# Designing a nanobody against a bacterial tartrate dehydratase beta-type domain

The target is a bacterial Fe-S hydro-lyase tartrate dehydratase beta-type catalytic domain-containing protein, of which the sequence here may be one domain.

Target sequence: MAKIVKIITPLTDEVVSNLKAGDMVSITGYIYTGRDAAHKRLFSLLQKGEKLPIEIRNQIIYYVGPAPAKPGYACGAAGPTTSYRMDPYAPALLDKGLKGMIGKGLRSKEVIESMKKNNAVYFHPLYIFSISLA

Starting nanobody, numbered sequentially along the chain: EVQLVESGGGQVETGGSLRLSCQASGSTSSIFQYAWFRQRPGKEREFVATISTKGDITTYGSSVKGRFTISRDNAKSTVYLQMNSLKPEDTAVYYCYANLLRDESWGQGTQVTVSS

Folding the sequences together gives this model.
Amino acid sequence: MAKIVKIITPLTDEVVSNLKAGDMVSITGYIYTGRDAAHKRLFSLLQKGEKLPIEIRNQIIYYVGPAPAKPGYACGAAGPTTSYRMDPYAPALLDKGLKGMIGKGLRSKEVIESMKKNNAVYFHPLYIFSISLA
Amino acid sequence: EVQLVESGGGQVETGGSLRLSCQASGSTSSIFQYAWFRQRPGKEREFVATISTKGDITTYGSSVKGRFTISRDNAKSTVYLQMNSLKPEDTAVYYCYANLLRDESWGQGTQVTVSS
Repeated sequence: MAKIVKIITPLTDEVVSNLKAGDMVSITGYIYTGRDAAHKRLFSLLQKGEKLPIEIRNQIIYYVGPAPAKPGYACGAAGPTTSYRMDPYAPALLDKGLKGMIGKGLRSKEVIESMKKNNAVYFHPLYIFSISLA
Repeated sequence: EVQLVESGGGQVETGGSLRLSCQASGSTSSIFQYAWFRQRPGKEREFVATISTKGDITTYGSSVKGRFTISRDNAKSTVYLQMNSLKPEDTAVYYCYANLLRDESWGQGTQVTVSS
């Protein structure tokens, strides 16, 4: 197996800045889950200037649903939705400190620019070696 | 490279407190994150707590949250684990860990024993 890069959440600028395309990662800690409906809810709260029900700063969201009670394991019942469905909402979350996203498929130009601005990372599931719950 | 030395382990009664220290030496500027792990008897090594090198971002395992506090002293390259309200289930070898991203360093471990 090629070298595995080890990450513990929450992510920092220093860690994200040193990840490289094609890195295989092993993630320890908390990972939030949510698809388009959950993102739309979070976006609505941000647009109203209200507090989010979760702390997203320096955290990772995995684009799967339904969200399990304990993150870190793939749900066997329903597959993930394609990441583009979250594109309308992602820049607002990234501006509020979200540092990572896990999902399949391409991201819009707007999301890519927001990730650069906010020093954030997008992981494809194929490049995640393991996830360990905290 | 990076060497980690734990201290402060020992025996303490249920409800007691103990403070672990971890002194980092060598190429400490290469460290991205510090953490504590533990290995309970017959169990695999498990995550306890992590702290960013700036000291401003911390996270705890669910079994210790609210009882344990991780901190660091930047000037001394030292990481601490304050363990309060100790339970027999906290009996373990505690390991200091430094994440260098593409490499890692582990301490030799320090035994903590919590008696009834």

The structures and binding effects described here all come from computation; none has been measured in a laboratory.

## The CDR3 tip: target residues Val5, Lys6, Asn18 and Asp23

Round 1 makes one mutation, Leu101 to Ile. Leu101 sits in the binder's CDR3, where its side chain rests against the target's Val5 and Asn18 while its backbone hydrogen-bonds with the backbone of Lys6. The mutant is a poorer predicted binder, and the starting design stays the incumbent. The model does not place Ile101 reliably, so no new contacts can be read. Isoleucine is as greasy as leucine, so the difference in side-chain shape is the likelier cause.

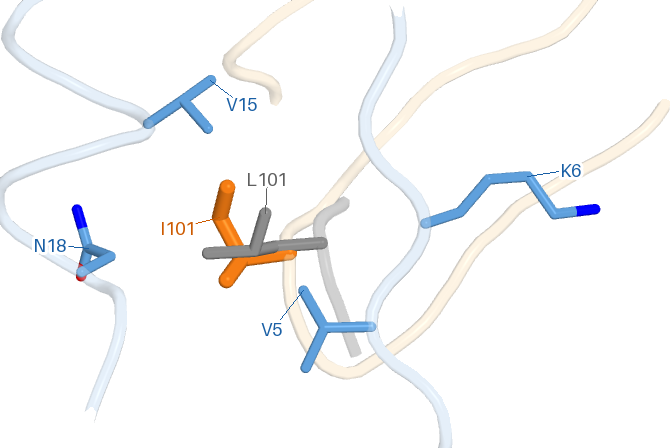
Leu101 to Ile in CDR3, with the old side chain in gray, the new one in orange and the target's Val5, Lys6, Val15 and Asn18 in blue. Dashes in these pictures mark polar contacts in a single prediction; the text follows the consensus of the predictions, so the two can differ.

Round 2 pairs Thr50 to Asn, in CDR2, with Leu101 to Glu. Thr50 lies against the target's Ile8; Leu101 has the contacts just described. Together the mutations are predicted to destabilize the complex by a wide margin, and the incumbent stands. Neither new side chain has a dependable position. A charged glutamate is probably a bad replacement for a nonpolar leucine beside Val5, but the pair cannot be separated, so the asparagine may share the blame.

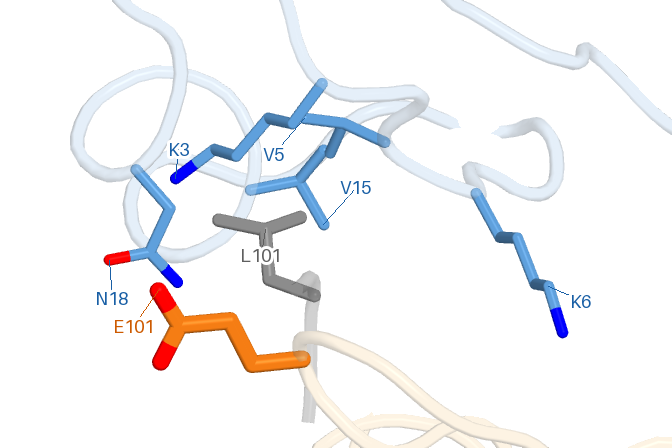
Leu101 to Glu, drawn with the target's Lys3, Val5, Lys6, Val15 and Asn18.

Round 3 changes the next residue, Arg102 to Ser. Arg102 does several jobs: it forms a salt bridge with the target's Asp23, its side chain hydrogen-bonds to the backbone of Asn18, and it lies along Val5 and Lys20, although Lys20 carries the same charge. The serine version is expected to be a much weaker binder and is dropped. Where Ser102 ends up is unclear. Being short and uncharged, it cannot replace the salt bridge to Asp23, which is a plausible reason for the drop.

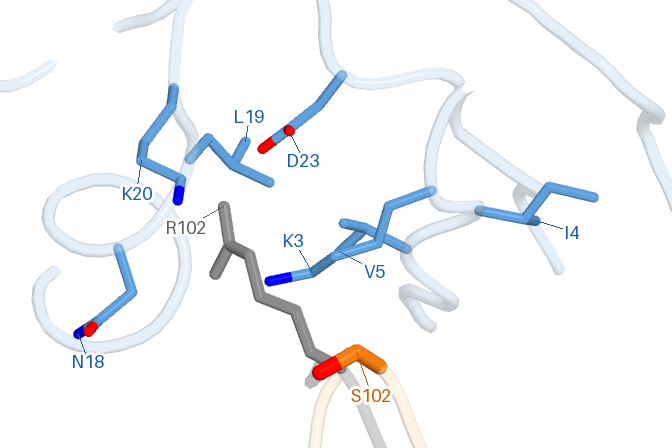
Arg102 to Ser, drawn with the target's Lys3, Ile4, Val5, Asn18, Leu19, Lys20 and Asp23.

Round 4 combines Arg102 to Asp with Glu104 to Asp. Glu104, also in CDR3, packs along the target's Lys6 and forms a salt bridge with it. The double mutant is far inferior by the computed score, so the incumbent is unchanged. No trustworthy placement emerges for either aspartate. At position 102 the reversed charge would face Asp23 and likely repel it; what the change at 104 contributes cannot be told from this pair.

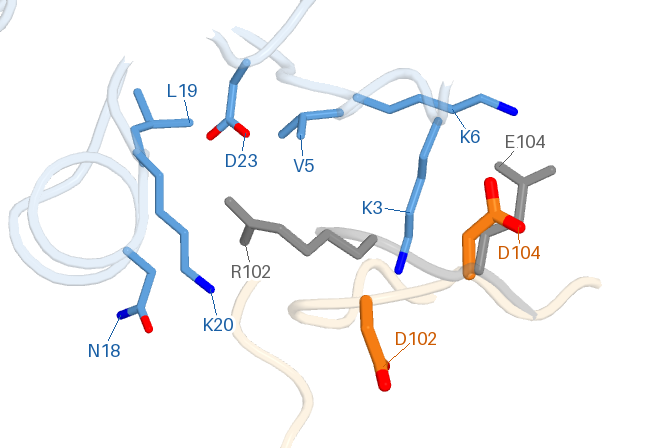
Arg102 to Asp and Glu104 to Asp, with the variant laid onto the earlier design's pose beside the target's Lys3, Val5, Lys6, Asn18, Leu19, Lys20 and Asp23.

## Around the target helix: Glu14, Val15 and Asn18, with Ile8 alongside

Round 5 keeps Arg102 and pairs Phe32 to Leu, in CDR1, with Glu104 to Asp. Phe32 covers the target's Glu14, Val15 and Asn18, while Glu104 pairs with Lys6. This double mutant is a better predicted binder, so Leu32 and Asp104 both enter the incumbent. Leu32 still covers Val15 and Asn18, and Asp104 keeps the salt bridge to Lys6. Leu101 now also reaches the target's Leu19 but loses its backbone hydrogen bond with Lys6. Leucine may simply suit this nonpolar patch with less bulk, though the gain belongs to the pair, not to either mutation alone.

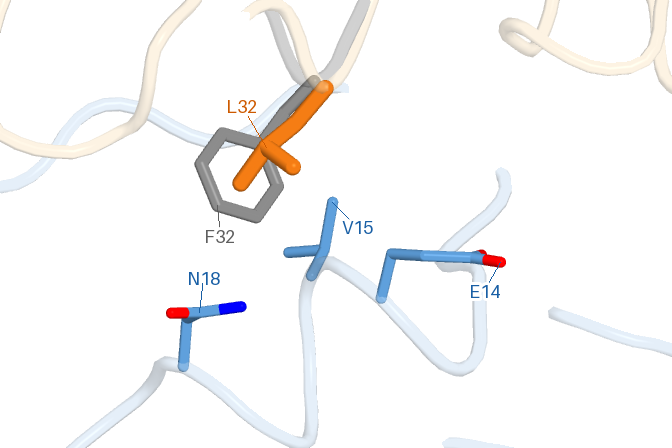
Phe32 to Leu in CDR1, drawn with the target's Glu14, Val15 and Asn18.

Round 6 returns to CDR2 with Thr50 to Glu alone. Thr50 still packs against the target's Ile8. The modelled interaction gets much weaker, and Thr50 is retained. Glu50 has no settled position in the model. A negative charge next to a nonpolar isoleucine is a likely misfit.

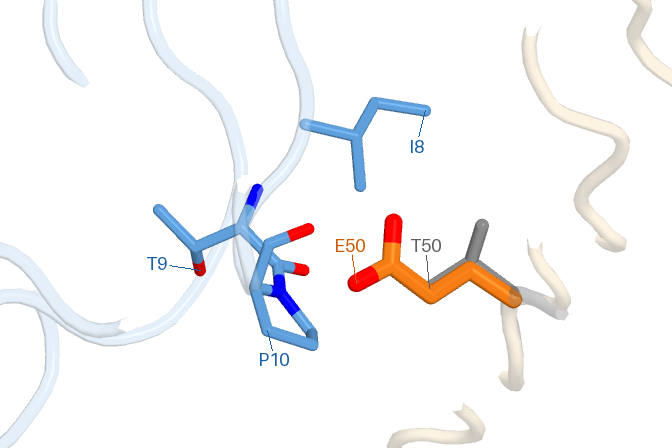
Thr50 to Glu in CDR2, drawn with the target's Ile8, Thr9 and Pro10.

Round 7 tries Leu101 to Ile again, now with Leu32 and Asp104 in place. Leu101 currently touches the target's Val5, Asn18 and Leu19. This time the mutation is predicted to stabilize the complex, and Ile101 joins the incumbent. It rests on Val15 and Asn18, while the binder's Leu32 picks up contact with Glu14. The same substitution did worse in round 1, so its value seems to depend on its neighbors, perhaps through how the side chains at 101 and 32 share the space by the helix.

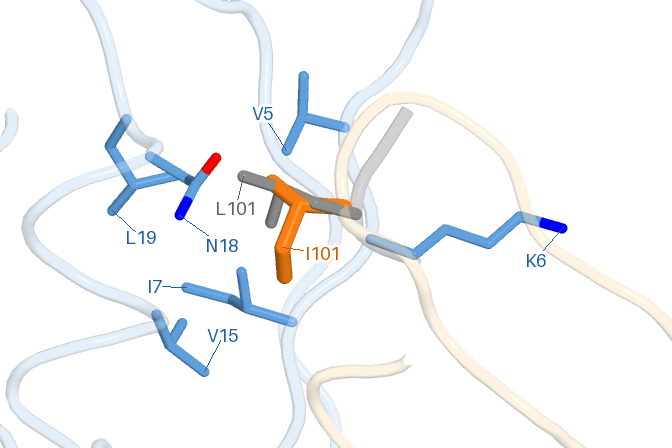
Leu101 to Ile in the updated design, drawn with the target's Val5, Lys6, Ile7, Val15, Asn18 and Leu19.

## The CDR2 edge: target residues Pro10, Tyr30 and Asn58

Round 8 mutates Thr58 to Trp. Thr58 has no lasting contact with the target. The result is level with the incumbent, which therefore stays as it is. Trp58 does no more than graze Pro10. A large aromatic ring seems to add little where there is so little target surface to cover.

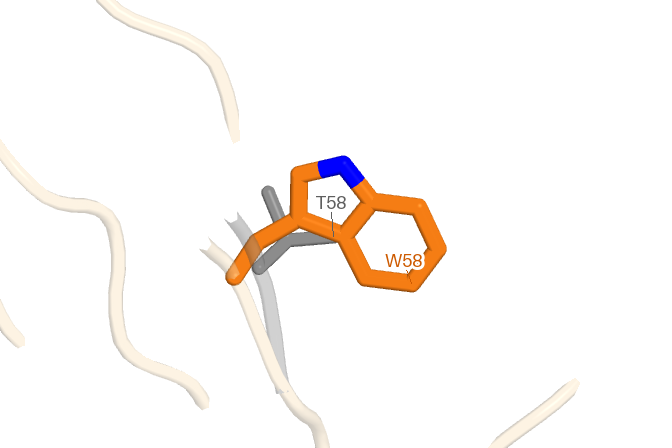
Thr58 to Trp in CDR2, where no target residue is close enough to be drawn.

Round 9 mutates Ile57 to Asn. Ile57 packs against the target's Pro10. The variant is expected to be a far weaker binder, and Ile57 stays. Asn57 still touches Pro10 and even gains a hydrogen bond to the target's Asn58, so the contact list alone does not explain the loss. One possible reason is that a polar side chain is a poor trade for a greasy one against proline.

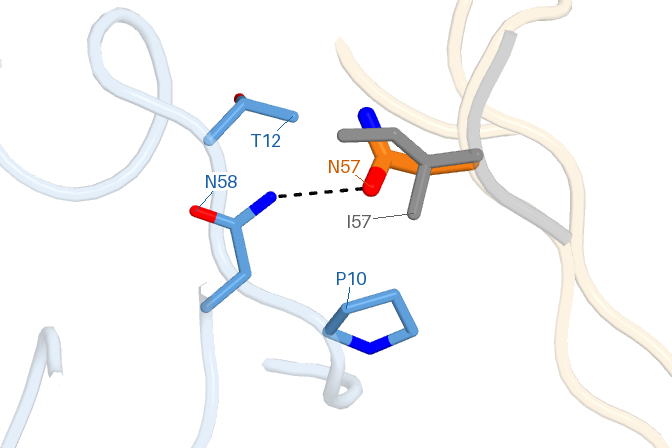
Ile57 to Asn, drawn with the target's Pro10, Thr12 and Asn58.

Round 10 mutates Thr59 to Ile. Thr59 packs against the target's Pro10 and Tyr30. The isoleucine design is much inferior by the computed score and is set aside. The model offers no reliable position for Ile59. It is larger than threonine and lacks the hydroxyl, and either difference could matter here.

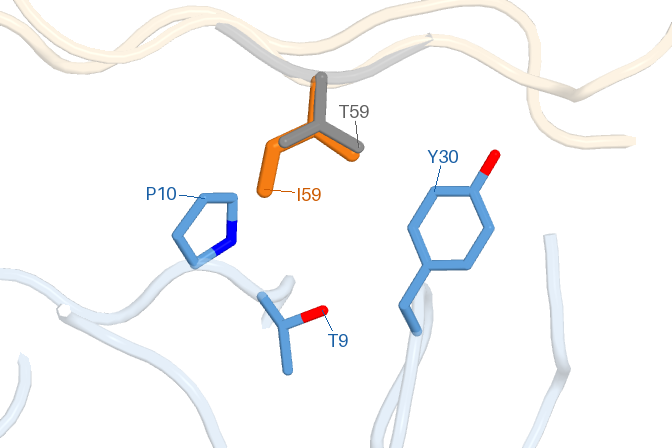
Thr59 to Ile, with the variant laid onto the earlier design's pose beside the target's Thr9, Pro10 and Tyr30.

## The arginine site: target residues Lys3, Asn18, Lys20 and Asp23

Round 11 mutates Arg102 to Tyr. In the incumbent, Arg102 forms the salt bridge with the target's Asp23, its side chain hydrogen-bonds to the backbone of Asn18, its own backbone hydrogen-bonds to Lys3, and it packs on Lys20 despite the matching charge. The tyrosine variant is predicted to destabilize the complex strongly, so Arg102 remains. Tyr102 keeps both the Lys3 and Asn18 hydrogen bonds, adds one to Asp23, and packs on Val5, Lys20 and Asp23. What it lacks is the positive charge, which fits the losses with serine and aspartate too.

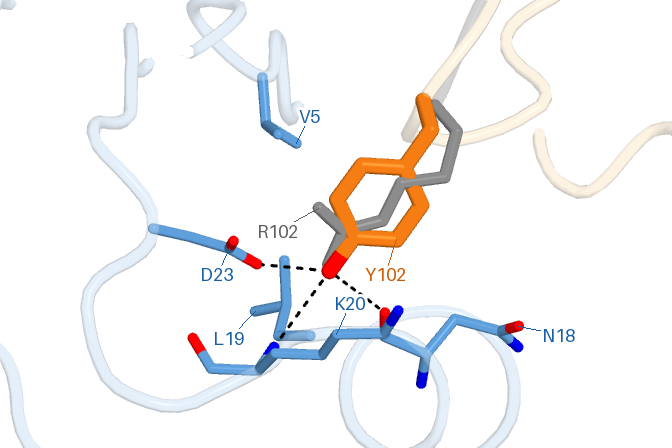
Arg102 to Tyr in CDR3, drawn with the target's Val5, Asn18, Leu19, Lys20 and Asp23.

## CDR2 again: target residues Ile8, Pro10 and Tyr30

Round 12 mutates Thr59 to Ser. Thr59 still lies against the target's Pro10 and Tyr30. The variant is superior by the computed score, and Ser59 is carried forward. It keeps Pro10 but gives up Tyr30, so contacts do not account for the gain. A smaller side chain that keeps its hydroxyl may fit more easily.

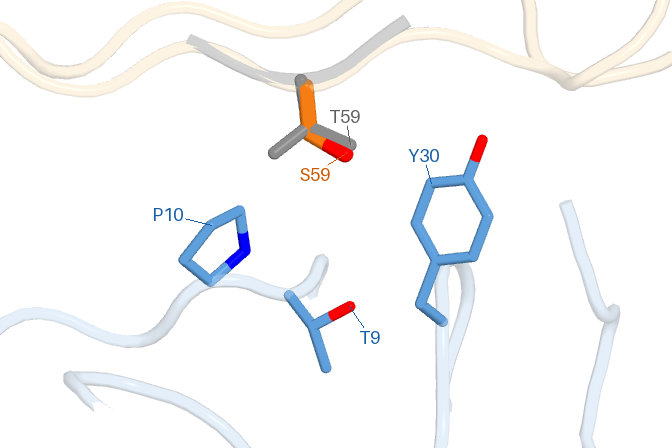
Thr59 to Ser, drawn with the target's Thr9, Pro10 and Tyr30.

Round 13 joins Thr58 to Leu with Ser59 to Ala. Thr58 only skims the target's Pro10, while Ser59 packs on it. The pair is expected to be a weaker binder, and neither mutation is kept. Leu58 and Ala59 touch Pro10 much as before, and Leu32 gains Val15, but the binder's Ser62 loses a backbone hydrogen bond with the target's Ala134. That loss may contribute; which mutation is responsible stays open.

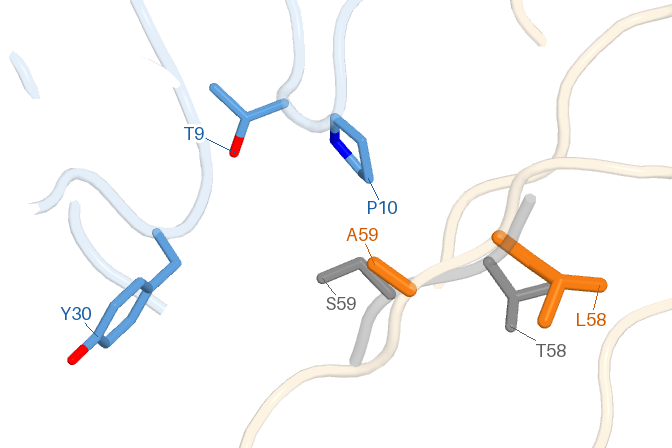
Thr58 to Leu and Ser59 to Ala, drawn with the target's Thr9, Pro10 and Tyr30.

Round 14 mutates Thr50 to Phe. Thr50 packs on the target's Ile8. The predicted binding hardly moves, and the incumbent keeps its threonine. Phe50 covers Pro10 as well as Ile8, and Leu32 gains Val15, yet the Ser62 backbone hydrogen bond with Ala134 disappears. The added nonpolar contact and the lost bond may roughly cancel.

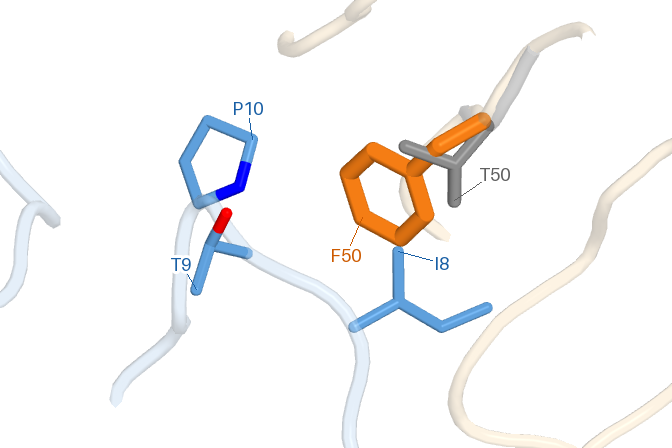
Thr50 to Phe, drawn with the target's Ile8, Thr9 and Pro10.

## The outer contacts of CDR3 and CDR1: Lys6 and the Glu14 helix

Round 15 mutates Asp104 to Ser. Asp104 holds a salt bridge with the target's Lys6. The variant comes out on a par with the incumbent, which is left alone. Ser104 makes no lasting contact with the target, so this salt bridge seems to be worth little in the prediction.

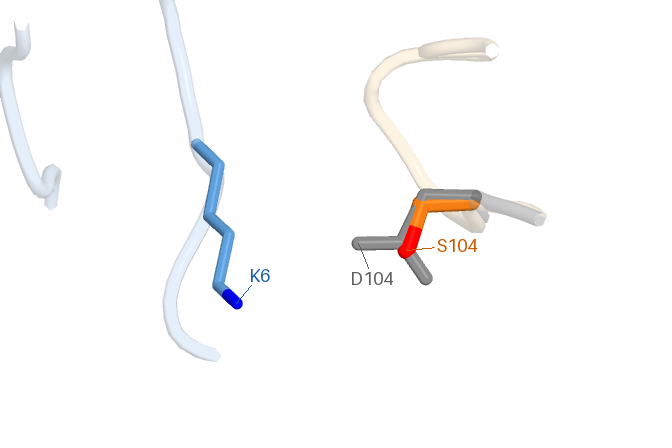
Asp104 to Ser in CDR3, drawn with the target's Lys6.

Round 16 mutates Leu32 to Tyr. Leu32 packs on the target's Glu14 and Asn18. The modelled interaction becomes far weaker, and Leu32 stays. Tyr32 packs on Glu14 and hydrogen-bonds to Asn18, and the binder's Tyr97 gains Lys6, but Gln33 loses its packing on Val15. Placing a polar hydroxyl in a spot that has held only nonpolar side chains is a possible cause.

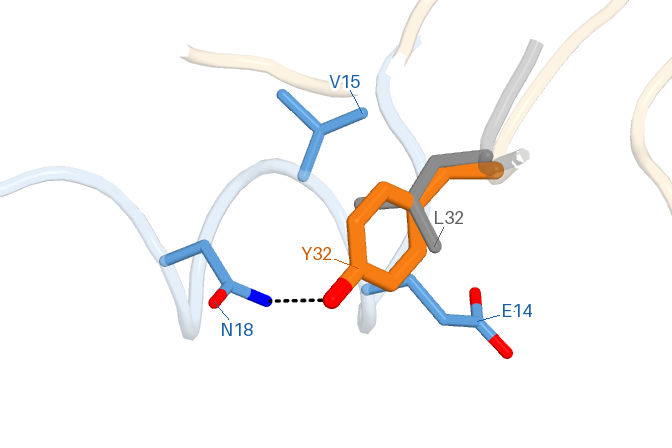
Leu32 to Tyr in CDR1, drawn with the target's Glu14, Val15 and Asn18.

The overall best is therefore the design from round 12, with Leu32, Ser59, Ile101 and Asp104. It is a far better predicted binder than the starting nanobody.

Final design: EVQLVESGGGQVETGGSLRLSCQASGSTSSILQYAWFRQRPGKEREFVATISTKGDITSYGSSVKGRFTISRDNAKSTVYLQMNSLKPEDTAVYYCYANLIRDDSWGQGTQVTVSS

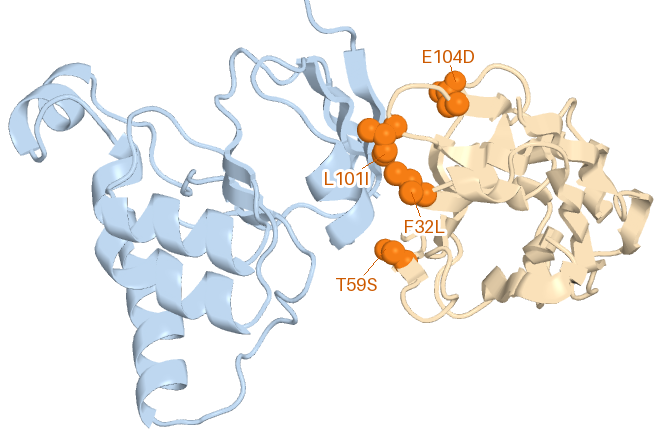
The whole final complex, with the target in pale blue, the binder in pale orange and the side chains that differ from the start as orange spheres.

## What this target wants from a binder

The predictions favor, above all, a positively charged arginine at binder position 102, facing the target's Asp23. Serine and tyrosine each cost a great deal there, as did aspartate in a pair, and tyrosine's hydrogen bonds did not make up for the missing charge.

Beside the target helix, position 32 favors a nonpolar side chain. Leucine arrived together with Asp104, so its own share is unproven, but tyrosine is clearly disfavored. Position 101 also suits a nonpolar residue, with the choice between leucine and isoleucine depending on the surroundings.

In CDR2, keep isoleucine at 57 against Pro10, and a small hydroxyl-bearing residue at 59, where serine is preferred to threonine and bulky isoleucine is to be avoided. Position 50, over Ile8, accepts threonine or phenylalanine but not glutamate. Position 58 offers little to gain, and the acid at 104 looks optional.

Several contacts were never varied and are sensible to preserve: Phe47 on Ile8, Thr28 and Ala134, and the side-chain hydrogen bonds from Gln33 and Asn99 to the backbones of Ile8 and Lys6.